Side-chain replacements in an antibody Fv against a bacterial short chain dehydrogenase

Target, a bacterial short chain dehydrogenase: MTVSSGLAFVPLRVSPTYNATKAAIHMLSESLRLQLDGTSVELVELVPPAVRTDLMPGQRDSEFAMPLDDFVTEVVELIDSQPDATEIRVERVEFLRHAEFRGDYADVVATLNRLDPH

Starting antibody Fv: VH: EVQLVQSGAEVKKPGSSVKVSCKASGGISSSASVSWVRQAPGQGLEWMGVILPFLGLKDYAQKFQGRVTITADESTSTAYMELSSLRSEDTAVYYCARQPFDAPEQQKTYWGQGTLVTVSS VL: NFMLTQPHSVSESPGKTVTISCTRSSGSIKSNYLQWYQQRPGSAPTTVIYRGSNRPSGVPDRFSGSIDSSSNSASLTISGLKTEDEADYYCQSLDLAHLLWVFGGGTKLTVL

Computed backbone of the complex, before any changes:
């Protein structure tokens, strides 16, 4: 299992290195899945939104961060109900993950970066 | 089978406040905006404001700045709209409207049944 | 900061076709935010078109929506008009970056 982020798909102005790292993890995950095709090994990518945890400073107090308990509960439900999924995405991250698919990527980028005054 | 159920009708005196609730059921996405929209008798739909709980963002129409507060409790899938300093002109039906932002085929807006608020002395 | 302009009223006979326009005053009209609502007297609005041209489940296929970028407008077209189509119709769009939701003034459809 690899761990990317909604920020692999939509940039946050103040975290260019984080965005780039998570985008690289996403592309790596897709590439490795292609190499593993026809084997008994399956690669699953977890795509989190912002989650309130004690692990990252500032994320704990963010107004848009998902409570950890809610995140874990939904992830466990998705693993159980969608055993063949290549990506595990809680509903909250779909706004970021599918911005290009919806065709509103530029608007999502503009909206997301209003959350960072500096 | 997505349903938005709003709190019941209210009668209020001028100068008071009202708080209307809107509870979602039936698996509506957490990547959804919640707008509050009112309709005075014989009038069109008037947007009051919006909250995007998944981003921690909200904004209000200029007309209602300083009188309206929109909040959401994601643990109960409930949004709230509070309007203060009520006047007789605030007599209207108040609607909540949820618009998902997931996949394109899931972007249909869902409407609550409406809550009549009557402001009279 | 933009407006959506609709005709105040339209009327047509049963079985005929009517088109209701929705013109955006500034900025480009986009299908991905464009919705149409039907409101019968005494009832809450219901969505008949979303994303410019998509019909929700349960909406008859005689309802259709389109976008015309050259006139910066959207259209709701109802063919095979029935008396139950008599209602108010609103278009709605938004500017996500500015958190601005905009409703048209509404169009009263009369089926004569």
């Amino acid at each position: 299992m690899t761990v990317s982020s909604g920020l692999a798909f939509v940039p946050l102005r103040v975290s260019p290195t984080y965005n780039a790292t998570k985008a690289a993890i996403h592309m790596l995950s897709e590439s490795l899945r292609l190499q593993l095709d026809g084997t008994s090994v399956e690669l699953v990518e977890l795509v989190p939104p912002a989650v309130r945890t004690d692990l990252m400073p500032g994320q704990r107090d963010s107004e848009f961060a998902m409570p950890l308990d809610d995140f874990v509960t939904e992830v466990v439900e998705l693993i159980d109900s969608q055993p063949d999924a290549t990506e595990i995405r809680v509903e909250r991250v779909e706004f970021l993950r599918h911005a290009e698919f919806r065709g509103d990527y530029a608007d999502v980028v503009a909206t997301l970066n209003r959350l960072d005054p500096h | 089978e997505v349903q938005l159920v709003q709190s019941g009708a209210e009668v209020k005196k001028p100068g008071s406040s009202v708080k209307v609730s809107c509870k979602a059921s039936g698996g509506i996405s957490s990547s959804a905006s919640v707008s509050w929209v009112r309709q005075a008798p014989g009038q069109g739909l008037e947007w009051m404001g919006v909250i995007l709980p998944f981003l921690g963002l909200k904004d209000y129409a200029q007309k209602f700045q300083g009188r309206v507060t929109i909040t959401a409790d994601e643990s109960t899938s409930t949004a709230y709209m509070e309007l203060s300093s009520l006047r007789s002109e605030d007599t209207a039906v108040y609607y909540c409207a949820r618009q998902p932002f997931d996949a394109p085929e899931q972007q249909k807006t869902y409407w609550g049944q409406g809550t009549l608020v009557t402001v009279s002395s | 900061n933009f407006m959506l302009t609709q005709p105040h009223s339209v009327s047509e006979s049963p079985g005929k076709t009517v088109t209701i326009s929705c013109t955006r005053s500034s900025g480009s009209i986009k299908s991905n935010y464009l919705q149409w609502y039907q409101q019968r007297p005494g009832s809450a609005p219901t969505t008949v078109i979303y994303r410019g041209s998509n019909r929700p489940s349960g909406v008859p296929d005689r309802f259709s929506g389109s976008i015309d970028s050259s006139s910066n407008s959207a259209s709701l077209t109802i063919s095979g008009l029935k008396t139950e189509d008599e209602a108010d119709y609103y278009c709605q769009s938004l500017d996500l970056a500015h958190l601005l939701w905009v409703f048209g003034g509404g169009t009263k459809l009369t089926v004569l």

The site was a largely helical surface where target F95 and F101 lay among charged residues, including E91, R92, E94, R102, D104 and D107. In the starting design, heavy F54, L55 and F101 and light L96 gathered around target F95. The backbone of CDR-H3 hydrogen-bonded to target R102, while the light chain reached along the target from R102 to R114.

Residues are numbered sequentially along each chain, not by an antibody scheme. Every structure and every effect on binding described here was computed rather than measured in an experiment.

1. The first variant combined heavy S31T in CDR-H1 with light Y33R in CDR-L1, and predicted binding was reduced relative to the start. Heavy S31 had hydrogen-bonded to the backbone of target E91 and R92. Light Y33 had rested against target D104 and D107, with a hydrogen bond to the latter. Arginine might seem a natural partner for those aspartates, but the variant could not be placed reliably on the target, and neither replacement could be singled out. The starting design remained the current lead.

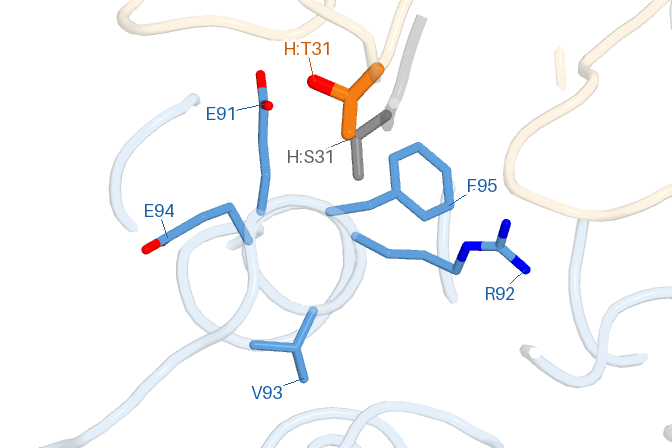
Heavy S31T beside target E91 to F95, with the old side chain in gray, the new one in orange and target residues in blue. In every panel, a dashed line is a polar contact in that particular model; a bond that most other predictions lack is treated as absent in the text.

2. With heavy A103R in CDR-H3, computed binding went up. The alanine had only grazed target F101 and R102, whereas the arginine lay against target H98 and hydrogen-bonded to it. Elsewhere, heavy S31 met target F95, and light A97 lost a backbone hydrogen bond to target T111. The longer reach apparently outweighed two like-charge approaches, of the arginine to target R89 and of heavy D102 to target E94. This variant became the current lead.

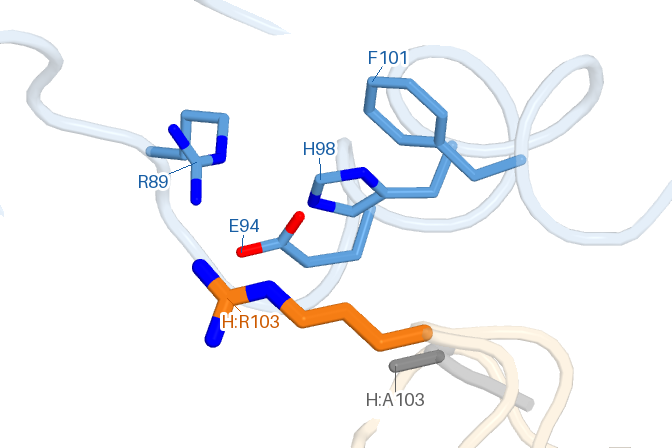
Heavy A103R with target R89, E94, H98 and F101.

3. Heavy L55F in CDR-H2 was predicted to be harmful. The leucine had packed against target F64 and F95, and the phenylalanine kept both while also reaching target L96, T111 and L112. These contacts did not explain the loss, although a rigid ring may have fitted the space less comfortably. Leucine was retained.

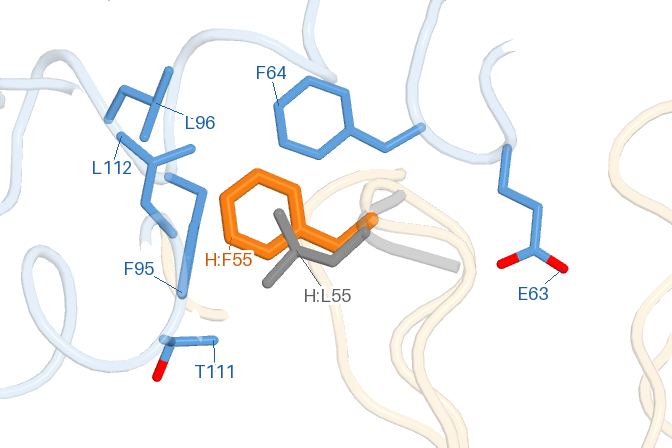
Heavy L55F among target E63, F64, F95, L96, T111 and L112.

4. Light A97Y in CDR-L3 improved predicted binding. In the current lead, the alanine had offered only a backbone hydrogen bond to target R114. The tyrosine spread across target A110, T111 and R114 to P117 and hydrogen-bonded to the backbone of R114, while neighboring light L96 gained contact with target V108. The large ring probably helped by covering surface that a methyl group could not reach. It was carried forward with heavy A103R.

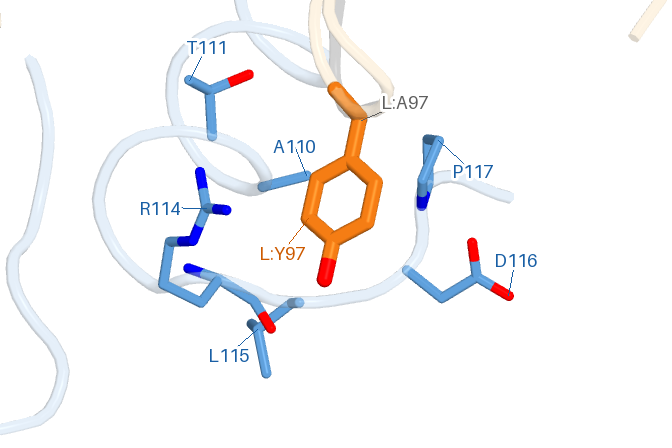
Light A97Y alongside target A110, T111 and R114 to P117.

5. Computed binding went down sharply with heavy F54Y in CDR-H2. The phenylalanine had leaned on target F95, and the tyrosine variant gave no trustworthy model of the complex. Since the two differ by only a hydroxyl, one plausible reading is that this nonpolar contact had no room or hydrogen-bond partner for it. The replacement was dropped.

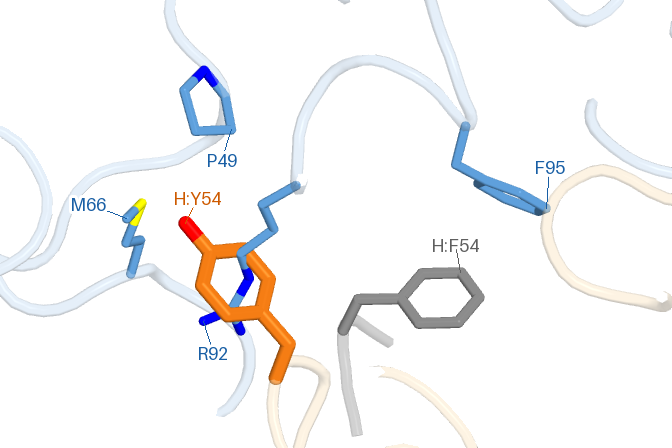
Heavy F54Y, laid onto the earlier design's pose, with target P49, M66, R92 and F95.

6. Pairing heavy F101L in CDR-H3 with light Y97S greatly reduced predicted binding. The leucine preserved the phenylalanine's contact with target F95 and its backbone hydrogen bond to target R102. The serine gave up most of the tyrosine's broad footprint, leaving contact with target A110 and a backbone hydrogen bond to target T111. Heavy S31 also came away from target F95. Both replacements removed an aromatic ring, so either could have been responsible, and neither was kept.

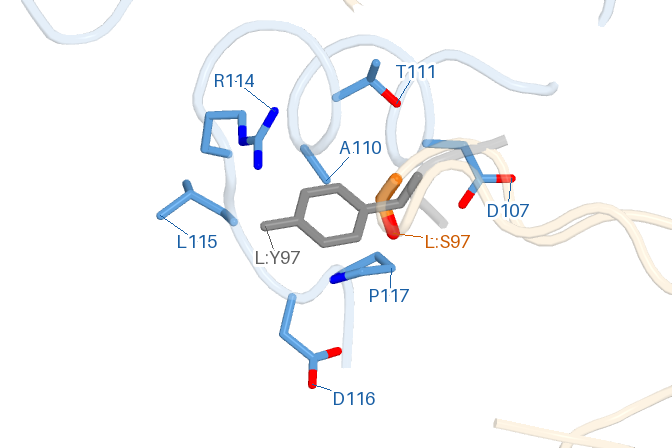
Light Y97S with target D107, A110, T111 and R114 to P117.

7. Heavy S30N in CDR-H1 and heavy Q107Y in CDR-H3 were together predicted to be harmful. At heavy position 30, a hydrogen bond to the backbone of target R92 gave way to simple contact with target E91. The glutamine had lain against target R102, but the tyrosine merely brushed target D104. Either exchange may have cost more than it returned, and the current lead stood.

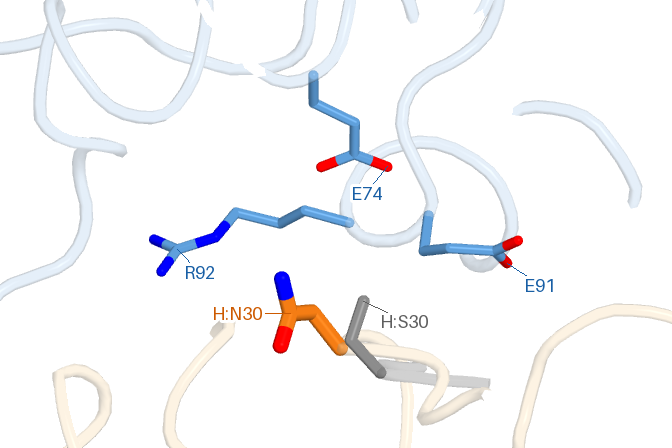
Heavy S30N near target E74, E91 and R92.

8. When heavy F101L was made alone, computed binding went down steeply. This time no dependable bound arrangement emerged, so the fate of the contacts with target F95 and R102 could not be read. The replacement was enough for a large loss without light Y97S, suggesting that leucine could not stand in for a flat aromatic face beside target F95. Phenylalanine stayed.

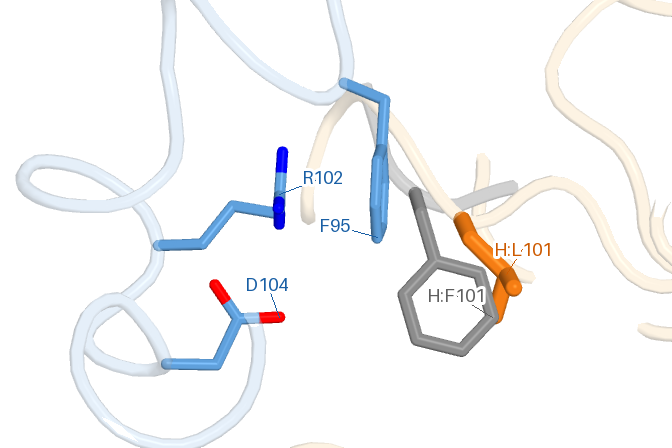
Heavy F101L with target F95, R102 and D104.

9. A variant carrying heavy I28T in CDR-H1 and heavy F101L was predicted to be very harmful. Heavy I28 had made no consistent contact with the target, and the variant's position on the target was uncertain. The threonine evidently did not make up for removing the ring next to target F95, though its own effect remained unknown. Both replacements were set aside.

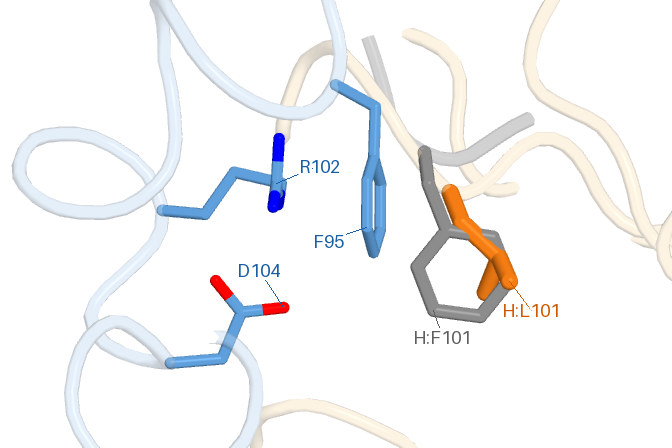
Heavy F101L in this variant, shown with target F95, R102 and D104.

10. Heavy D102G in CDR-H3 came with light N32P in CDR-L1, and predicted binding was improved. The aspartate had pressed against target E94, bringing two negative charges together. Glycine removed that side chain and kept the backbone hydrogen bond to target R102. The proline settled against target R102 and G103, which the asparagine had hardly reached, although light Y97 lost touch with target L115 and P117. Relief of repulsion, closer packing or both could account for the gain. The pair joined the current lead.

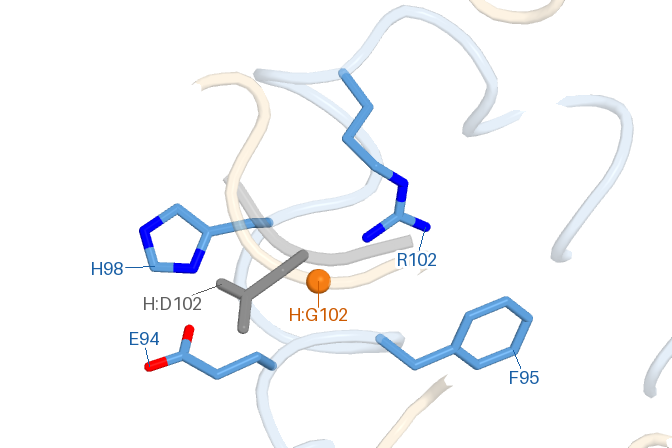
Heavy D102G beside target E94, F95, H98 and R102.

11. With heavy S31E and light Y97W, computed binding went down a long way. The tryptophan made the same contacts as the tyrosine, at target A110, T111 and R114. The glutamate traded the serine's hydrogen bonds to the backbone of target E91 and R92 for others at E94 and F95, and brought its charge close to E91. Salt bridges from heavy E74 to target R92 and from light K30 to target D107 disappeared, hinting at a wider disturbance. The variant was not kept.

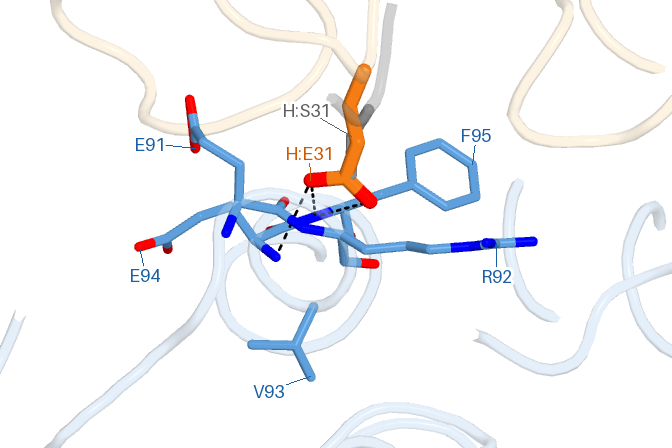
Heavy S31E with target E91, R92, V93, E94 and F95.

12. Heavy P104E in CDR-H3 strongly reduced predicted binding. The proline had nestled against target H98, F101 and R102, while the glutamate found no lasting partner. Heavy G102 lost its backbone hydrogen bond to target R102, and light K30 and Y33 lost their polar links to target D107. Proline probably supplied both a compact nonpolar surface and a restraint on the loop's shape, and it remained in the current lead.

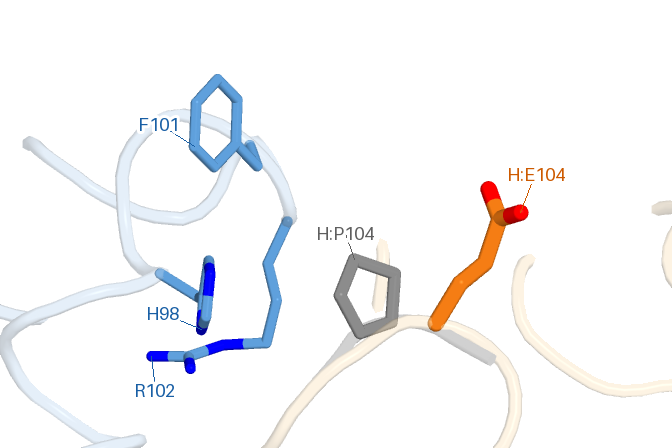
Heavy P104E next to target H98, F101 and R102.

13. On its own, heavy S31E was predicted to be harmful. The glutamate touched target E91, R92, E94 and F95, but again gave up the serine's hydrogen bonds, and light K30 and Y33 lost their hold on target D107. A small neutral side chain seemed better suited to this stretch with its acidic residues. The loss was milder than in variant 11, suggesting that light Y97W had added to the cost there. Serine was retained.

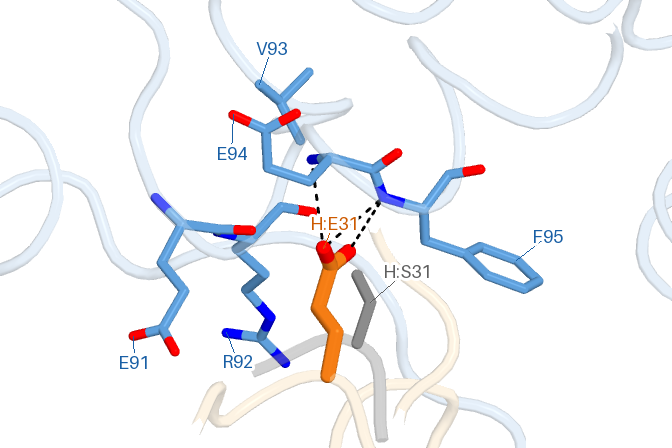
Heavy S31E along target residues E91 to F95.

14. Predicted binding was greatly reduced by heavy P104Y together with light L96Y in CDR-L3. The proline had fitted against target H98, F101 and R102, and the leucine against target D107 and V108. The modelled complex was too uncertain to show what either tyrosine did. Crowding at one or both positions was possible, and neither replacement was adopted.

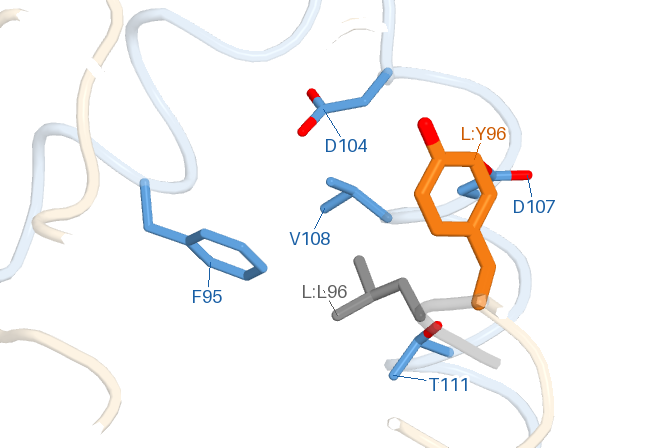
Light L96Y, laid onto the earlier design's pose, with target F95, D104, D107, V108 and T111.

The best design overall was variant 10, which carried heavy D102G and A103R with light N32P and A97Y. Its predicted binding was greatly improved over the start, and its interface was modelled with moderate confidence.

Final antibody Fv: VH: EVQLVQSGAEVKKPGSSVKVSCKASGGISSSASVSWVRQAPGQGLEWMGVILPFLGLKDYAQKFQGRVTITADESTSTAYMELSSLRSEDTAVYYCARQPFGRPEQQKTYWGQGTLVTVSS VL: NFMLTQPHSVSESPGKTVTISCTRSSGSIKSPYLQWYQQRPGSAPTTVIYRGSNRPSGVPDRFSGSIDSSSNSASLTISGLKTEDEADYYCQSLDLYHLLWVFGGGTKLTVL

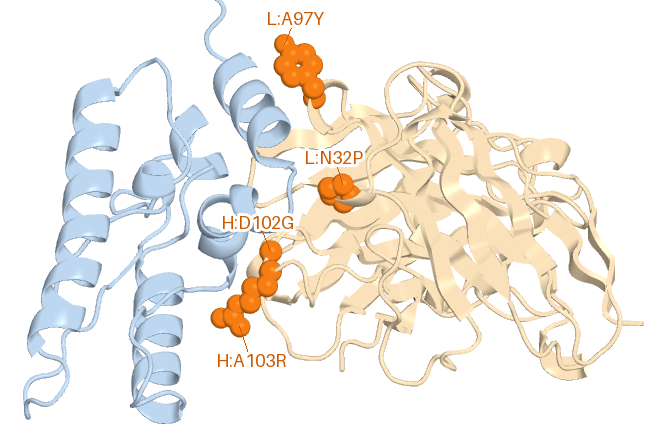
The whole final complex, with the target in pale blue, the antibody in pale orange and the side chains that differ from the start as orange spheres.

For this target, the predictions favored a closely fitted nonpolar group around target F95, with phenylalanine at heavy 54 and 101 and leucine at heavy 55. In CDR-H3 they favored backbone hydrogen bonds to target R102, proline at heavy 104 and arginine at heavy 103, which in the final model lay against target H98 and formed a salt bridge with target E94. Glycine at heavy 102 and proline at light 32 were supported as a pair. Tyrosine suited light 97, covering target A110, T111 and R114. The preferred design also kept small, polar heavy S31 on the target backbone, heavy E74 paired with target R92, and light K30, Y33 and L96 around target D107.

The predictions argued against glutamate at heavy 31 or 104, and against even conservative replacements around target F95, whether adding a hydroxyl at heavy 54, adding a ring at heavy 55 or removing one at heavy 101. Touching more of the target was not enough in itself, as heavy L55F and S31E each did so while computed binding went down.